User: A phenylalanine sits beside an arginine, with methionines and histidines nearby, on a largely helical surface of a MarR family transcriptional regulator from Spirochaetales. What does a 75-residue minibinder need to fit this target?

Target: MGFPGEILHPGSLRSKAEGSYLVHGGPHETDFVFSLVRIVADYFLRSRGLNFPRMMILFRLAHKGQCSVSDISHHMQISAPGASQLLDKLVEVGYVSRAENNDDRRMRNIEITSKGLALVQELKKEHQQKLITLMEAVPLQEREQLRKSLETLNRILRSMQ

Starting binder: MSEERREAEEIYDQFWRVLENIYEAPDDGDNEEILPEVEELLKRMFSERSGVEGDPVSFYLALMLYFLRRRRRRR

The two are predicted to dock like this:
């Protein structure tokens, strides 16, 4: 289960990062980022019956309205059984539902419920409140630099669509 | 609301939009040329914050980096 070894150990990626700090398999900048995301997300999400993969599925469904199991498997880079298992948990807790009579798995057959959408909105609101509090204490010049960097990221990412 | 609060809300909306754009971006081959540039920008922003527990900026930056790396590994 999980990703092929190419995802974690591609020759081209390792070559590009060879001049960096990725050599030992210990915490490097990208490995540190993964660890930080898992720790913060897991701590924040545990009380809601979520973990990081389940949260990301909910965010995708909240944005798109519905997806197929195949789409989730492809987007999350996990096997179809693994995607189905994650979705089963979300169905169990009532955050998503499966279409009853969908003949085509490539079509929309997983939807977020109103309970799931409310949870996504609550998570966004909690993080928004924390960010707002932090940003109110940051000098204007640094806030403007952050805003410009985010605008650049959004422009680059939209050009990929 | 104060000007600081309104500006912070706008910054939060941009964080959220970045996550949506990363998550919804097509998995076409052209992503490989753009991903290194985006990853480098995110790394720079992340390293300047050194964020840990409960820091929402660090949380969103980490999410963005996580998704970018997973998308590069789809094939």
């Amino acid at each position: 289960m999980g990703f092929p070894g190419e995802i974690l150990h591609p020759g081209s990626l390792r070559s590009k990062a060879e001049g960096s700090y990725l050599v030992h398999g210990g915490p490097h900048e990208t490995d540190f980022v993964f660890s930080l995301v898992r720790i913060v997300a897991d701590y924040f999400l545990r009380s809601r019956g979520l973990n990081f993969p389940r949260m990301m599925i909910l965010f995708r469904l909240a944005h798109k309205g519905q997806c197929s199991v195949s789409d989730i498997s492809h987007h999350m880079q996990i096997s179809a059984p693994g995607a189905s298992q994650l979705l089963d948990k979300l169905v169990e807790v009532g955050y998503v539902s499966r279409a009853e009579n969908n003949d085509d798995r490539r079509m929309r057959n997983i939807e977020i419920t109103s309970k799931g959408l409310a949870l996504v909105q609550e998570l966004k609101k909690e993080h928004q409140q924390k960010l707002i509090t932090l940003m109110e204490a940051v000098p204007l010049q640094e806030r403007e630099q952050l805003r410009k960097s985010l605008e650049t990221l959004n422009r680059i990412l939209r050009s990929m669509q | 609301m104060s000007e600081e609060r309104r500006e912070a809300e706008e910054i939060y909306d941009q964080f959220w939009r970045v996550l949506e754009n990363i998550y919804e971006a097509p998995d076409d081959g052209d992503n490989e040329e753009i991903l290194p540039e985006v990853e480098e920008l995110l790394k720079r922003m992340f390293s300047e914050r050194s964020g840990v527990e409960g820091d929402p900026v660090s949380f969103y930056l980490a999410l963005m980096l996580y998704f970018l790396r997973r998308r590069r590994r789809r094939r």

Reply: The starting binder has no reliably predicted placement on it. All structures and binding effects here are computed estimates, untested by experiment.

User: What does Arg17→Glu/Leu42→Phe/Phe67→Glu do to the binder?

Reply: Predicted affinity increases, and this mutant becomes the baseline. A defined complex appears: Glu17 on binder helix 1 forms a salt bridge with target Arg158, and Phe42 on helix 2 rests against target Val33 and Val37. Glu67 on helix 3 pairs with target Arg60 and hydrogen-bonds to His75. Complementary charges and nonpolar packing plausibly both help, though their shares cannot be separated.

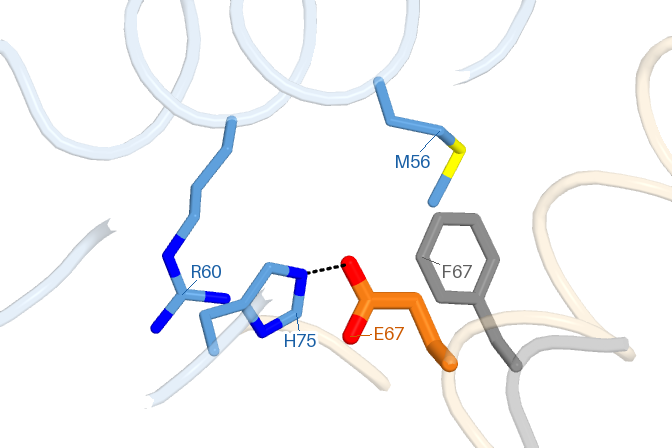
Phe67→Glu beside target Met56, Arg60 and His75, with the old side chain gray, the new one orange and target residues blue. Only one of the repeated predictions is pictured each time, with dashes for its possible hydrogen bonds; a bond that most other predictions lack is treated as absent in the text.

User: How about Tyr12→Glu/Phe15→Leu in helix 1?

Reply: Computed binding goes up, so both mutations carry forward. Binder Tyr12 packs against target Gln128 and Leu131 and hydrogen-bonds to the Lys124 backbone, whereas Glu12 only grazes them. Leu15 keeps target Leu150 but gives up Leu131 and Leu146. These thinner contacts do not explain the gain. Smaller side chains may let helix 3 settle, since its Val57 now reaches target Leu146 and its Tyr66 reaches target Arg38.

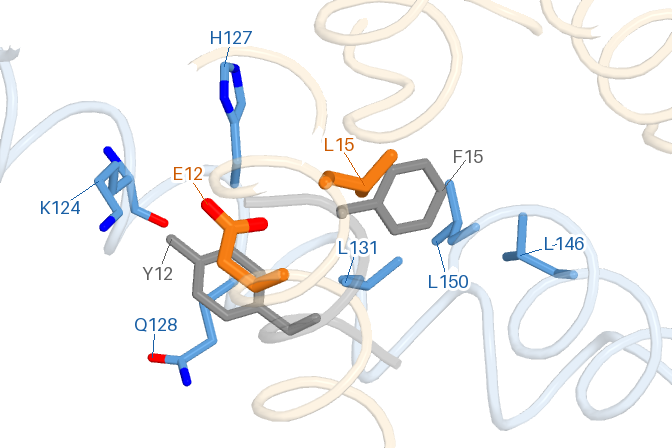
Tyr12→Glu/Phe15→Leu with target Lys124, Gln128, Leu131, Leu146 and Leu150.

User: And Glu7→Trp/Ile11→Lys, on the same helix?

Reply: Predicted affinity decreases sharply, and no dependable complex remains. In the baseline, which stays, Glu7 forms a salt bridge with target Arg143, and Ile11 nestles among target Leu131, Met135 and Leu146. Removing the charge pair while pushing lysine into an oily patch is the likely cost.

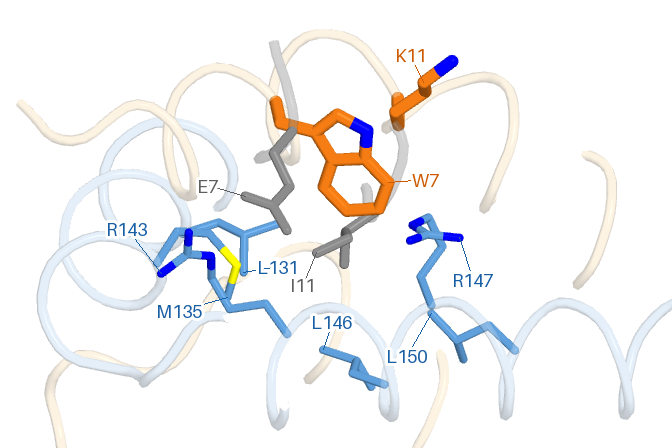
Glu7→Trp/Ile11→Lys laid onto the baseline pose, near target Leu131, Met135, Arg143 and Leu146.

User: What happens with Tyr60→Glu/Arg70→Lys in helix 3?

Reply: Computed binding goes far down, leaving the placement uncertain, and the mutant is dropped. Binder Arg70 hydrogen-bonds to both the side chain and backbone of target His75, which lysine may not reproduce. Binder Tyr60 only skims target Phe59, Lys124 and His127, but a charge there could be poorly hydrated.

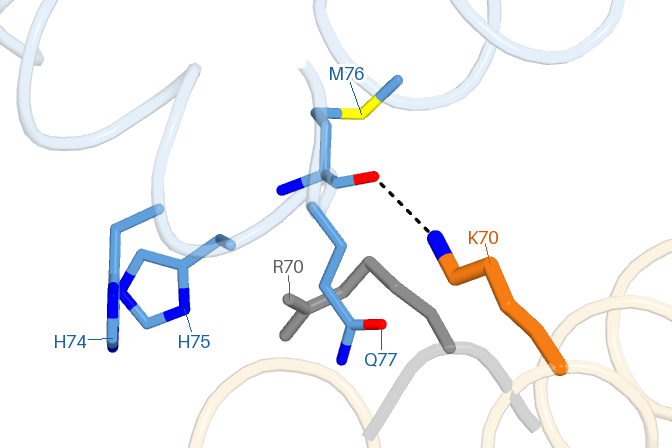
Arg70→Lys beside target His74, His75, Met76 and Gln77.

User: What about Tyr23→Trp/Glu24→Asp/Leu63→Met?

Reply: Predicted affinity increases, making this the new baseline. Late in helix 1, Trp23 keeps target Arg60, trades Met56 and His75 for Phe59 and His63, and adds a backbone hydrogen bond with Lys64. Binder Asp24 preserves the hydrogen bond to target His63 and the salt bridge to Lys64. On helix 3, Met63 adds target Met55 to Phe52, Met56 and Phe59. A broader ring and a flexible nonpolar chain may fit this aromatic, methionine-rich patch better, although no mutation is isolated.

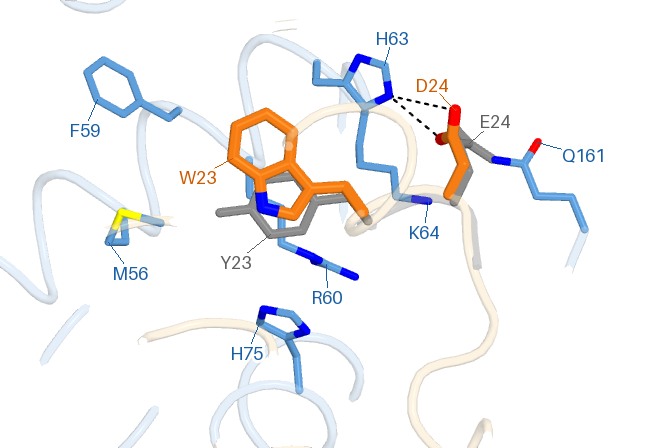
Tyr23→Trp/Glu24→Asp with target Met56, Phe59, Arg60, His63, Lys64 and His75.

User: How does Val18→Met/Ile34→Val/Ala62→Ser fare?

Reply: Computed binding is essentially unchanged, and so the baseline stays. Met18 extends beyond target Asn154 to Leu150, Leu153 and Leu157, while Val34 on helix 2 leaves target Leu153, Ile156 and Leu157 for Met160. Gain and loss may cancel. Binder Ser62 touches target Phe34 and Val37, as alanine does.

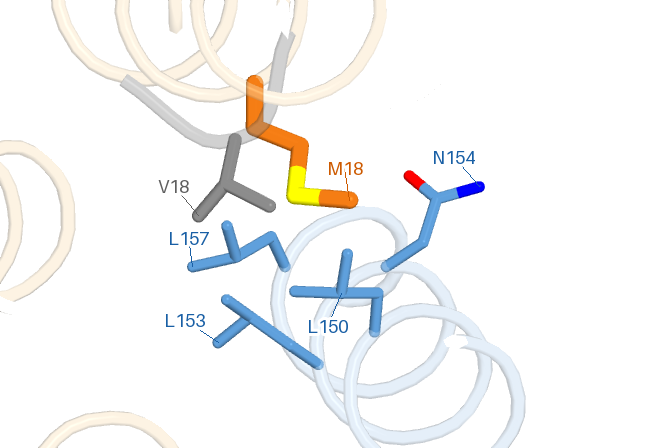
Val18→Met beside target Leu150, Leu153, Asn154 and Leu157.

User: What follows from Trp16→Ile/Trp23→Gln?

Reply: Predicted affinity decreases, so both tryptophans stay. Both helix 1 positions lose target Phe59, Gln23 also loses target His63, and the binder shifts. Large rings probably cover this surface in a way the smaller replacements cannot.

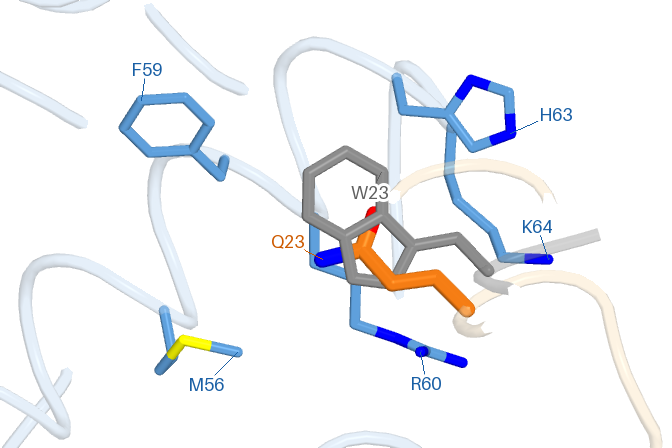
Trp23→Gln with target Phe59, Arg60, His63 and Lys64.

User: And Glu4→Asp/Lys43→Ala?

Reply: Predicted affinity holds about level, and neither is adopted. Binder Glu4 lies near the like-charged target Glu136, whereas Asp4 forms a salt bridge with target Arg143. Binder Asp24 meanwhile loses its bridge to target Lys64, perhaps offsetting that. Ala43 replaces a lysine with no steady partner and merely brushes target Thr30.

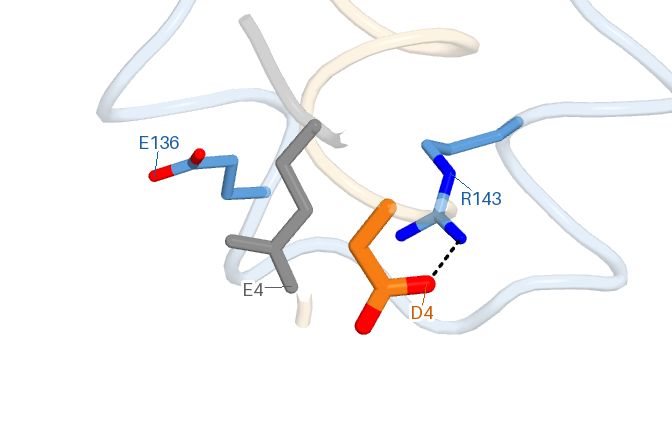
Glu4→Asp with target Glu136 and Arg143.

User: What does Asn31→Val/Glu53→Gly/Ala62→Ser do?

Reply: There is little change in computed binding, and the baseline stands. Neither loop position has a steady partner beforehand; Val31 now meets target Met160, and Gly53 makes only glancing contact. Ser62 again keeps target Phe34 and Val37, suggesting that a small polar side chain is tolerated there.

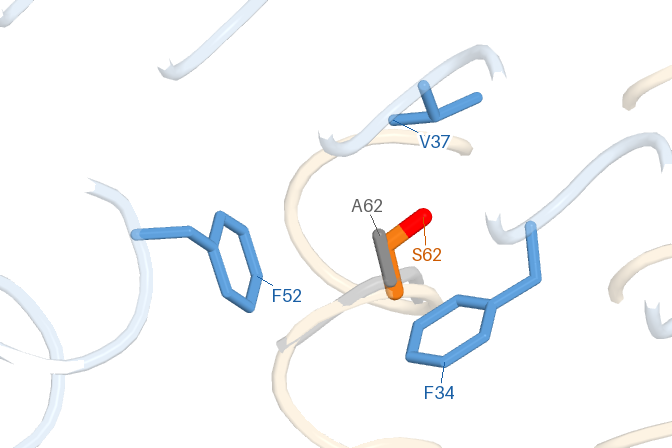
Ala62→Ser near target Phe34, Val37 and Phe52.

User: How about Trp16→Phe/Lys43→Arg?

Reply: Computed binding goes down, so this mutant is set aside. Phe16 still meets target Phe59 and Lys124, and Arg43 hardly reaches target Glu29 and Thr30, so the local contacts offer no clear explanation. The smaller ring might alter seating, as helix 3 loses several contacts, including binder Tyr66 against target Pro53.

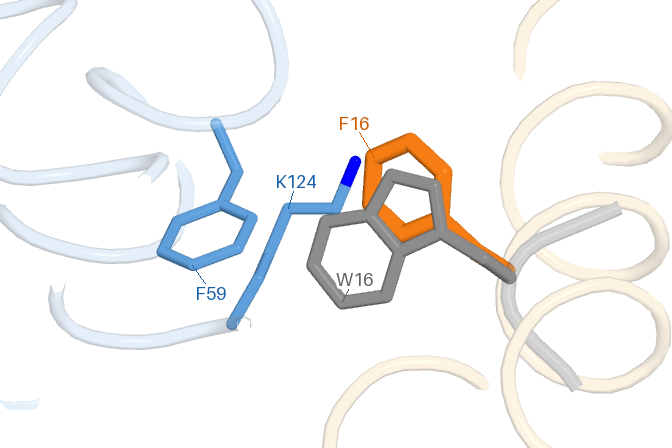
Trp16→Phe beside target Phe59 and Lys124.

User: What comes of Lys43→Ile/Ala62→Leu/Arg70→Tyr?

Reply: Predicted affinity decreases, and none carries forward. Ile43 gains target Leu22, but Leu62 retains only target Val37, losing Phe34. Tyr70 lies against target Met76 and Gln77 without arginine's backbone hydrogen bond to the latter. Leucine may crowd a spot that accepts alanine or serine, especially as binder Phe42 also loses target Phe34.

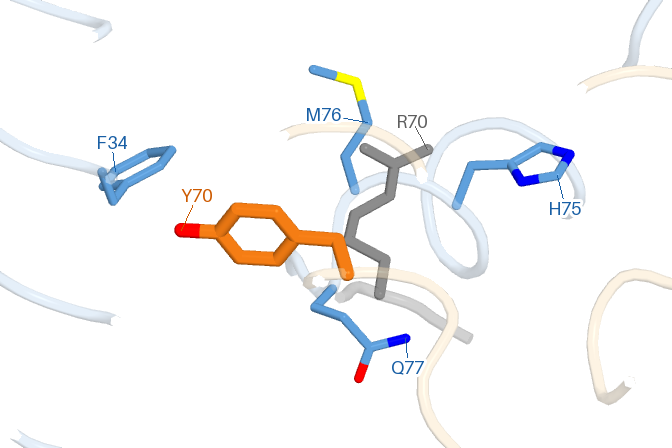
Arg70→Tyr with target Phe34, His75, Met76 and Gln77.

User: And Gln14→Ala/Phe46→Leu?

Reply: Computed binding goes down steeply, so the baseline is retained. Ala14 preserves glutamine's contacts with target Leu150 and Asn154. On helix 2, Leu46 loses the ring's packing against target Val33 and only skims Leu36. That makes position 46 the more visible suspect, though hydrogen bonds also disappear elsewhere and Ala14 cannot be cleared.

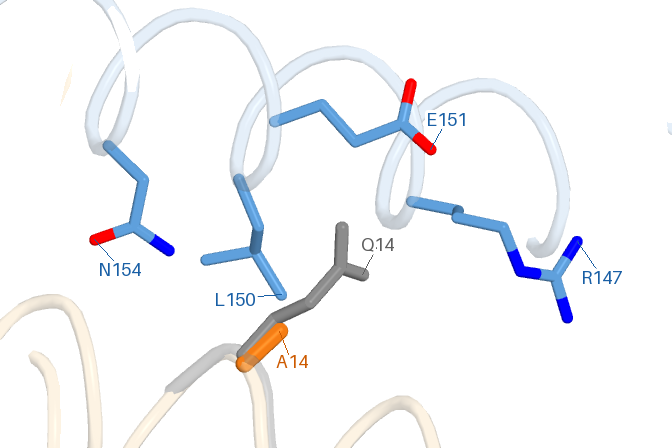
Gln14→Ala near target Arg147, Leu150, Glu151 and Asn154.

User: What about Glu17→Gln/Glu20→Asp/Glu39→Ile?

Reply: A large decrease in predicted affinity rules this mutant out. Neutral Gln17 loses the salt bridge to target Arg158 and most contact with Asn154, and the binder moves. Asp20 still touches target His63, while binder position 39 stays peripheral. The missing charge pair is a plausible cause.

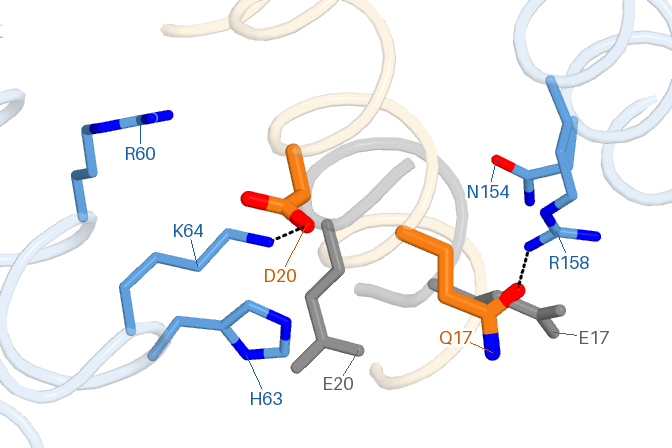
Glu17→Gln/Glu20→Asp with target His63, Lys64, Asn154 and Arg158.

User: How does Asp24→Arg/Ser50→Asn/Phe59→Tyr turn out?

Reply: Computed binding goes down, and the baseline stays. Arg24 abandons target His63 and Lys64 for Gln161, as might be expected when an acid facing lysine turns positive. The binder's own Phe59 contacts target Ala41, Met55 and His127; tyrosine loses Met55, perhaps because its hydroxyl fits poorly. Binder loop position 50 has no lasting contact either way.

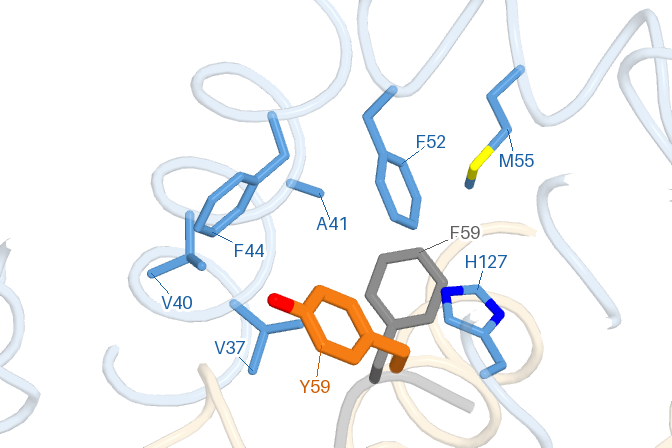
Binder Phe59→Tyr among target Ala41, Phe44, Phe52, Met55 and His127.

User: What happens with Asn21→Arg/Pro56→Val/Tyr66→Ser?

Reply: Predicted affinity decreases greatly, with no trustworthy placement, so all three are discarded. In the baseline, Asn21 hydrogen-bonds to target Asn154 and Gln161, and Pro56 sits against target Lys130, Leu131 and Leu134. Tyr66 spans target Phe34, Arg38, Phe52, Pro53 and Met56. Serine probably leaves that space unfilled, but any of the mutations could contribute.

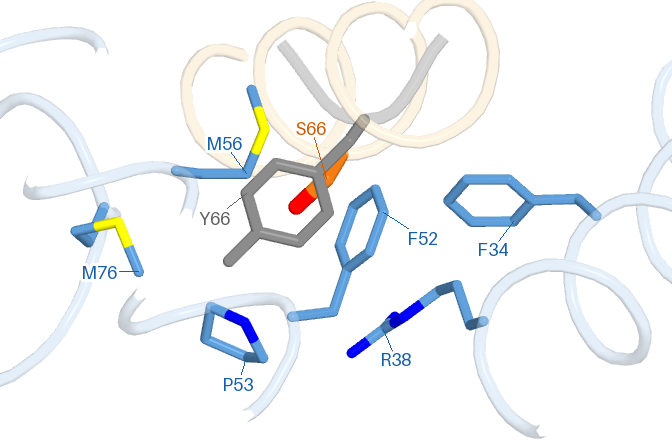
Tyr66→Ser laid onto the baseline pose, with target Phe34, Arg38, Phe52, Pro53 and Met56.

User: And Glu12→Phe/Trp23→Asp/Leu41→Ala?

Reply: Computed binding goes down heavily, and the mutant, which cannot be placed reliably, is dropped. Phe12 cannot make glutamate's hydrogen bond to target Gln128, present in the current baseline. Asp23 removes the ring covering target Phe59 and His63, and Ala41 shortens the side chain reaching target Leu146 and Ser149. These losses probably compound.

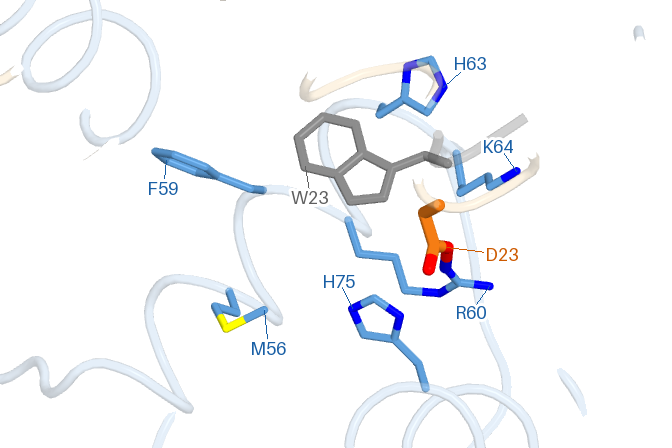
Trp23→Asp beside target Phe59, Arg60, His63 and Lys64.

User: What does Glu12→Met/Phe42→Glu/Arg73→Phe give?

Reply: Predicted affinity stays about the same, leaving the baseline in place. Met12 keeps target Leu131 and exchanges Gln128 for Lys124 and His127. Glu42 loses the packing against target Thr30, Val33, Phe34 and Val37, while binder position 73 still only grazes target Gln77. The binder shifts and its Glu7 gains a salt bridge with target Arg147, so new contacts may compensate for the missing ring.

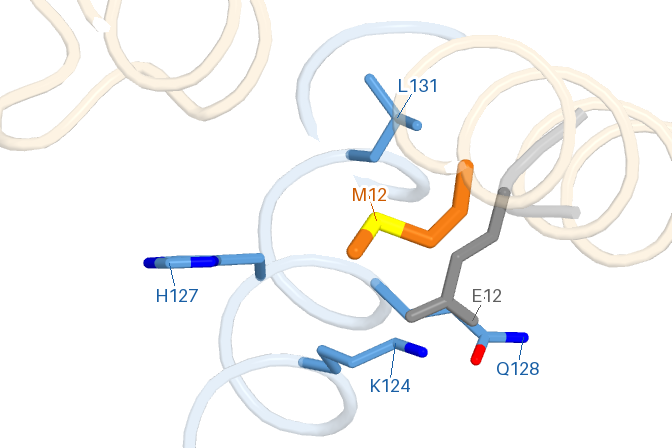
Glu12→Met with target Lys124, His127, Gln128 and Leu131.

User: Which design is best overall, and what does this target want?

Reply: The best carries Tyr12→Glu/Phe15→Leu/Arg17→Glu/Tyr23→Trp/Glu24→Asp/Leu42→Phe/Leu63→Met/Phe67→Glu. Its computed binding is far above the start's, and its interface is confidently predicted.

Final binder: MSEERREAEEIEDQLWEVLENIWDAPDDGDNEEILPEVEELFKRMFSERSGVEGDPVSFYLAMMLYELRRRRRRR

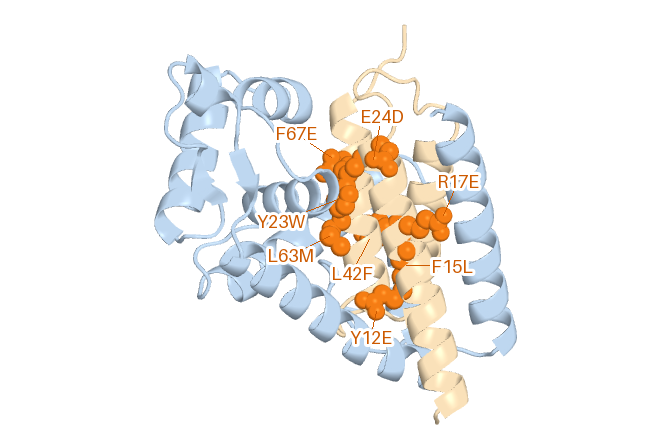
The whole final complex, with the target pale blue, the binder pale orange and side chains that differ from the start as orange spheres.

The predictions favor large aromatics at binder positions 16 and 23 around target Phe59, with binder Phe59, Met63 and Tyr66 covering the adjoining nonpolar surface. Binder Ile11, Leu15, Leu41 and Phe46 supply further hydrophobic packing. So does Phe42, though its loss is tolerated in one combination. Around these, the favored design has acids at 7, 17 and 24 facing target Arg143, Arg158 and Lys64, respectively, and hydrogen bonds from binder Asn21, Glu67 and Arg70.

The predictions also favor keeping binder position 62 small, and leave some freedom at 4, 12, 31 and 53. They disfavor shrinking the rings at 16, 23, 46 and 66, placing a charge at 11, and removing the paired acids. Because the mutations come in groups, each single-position preference remains an inference.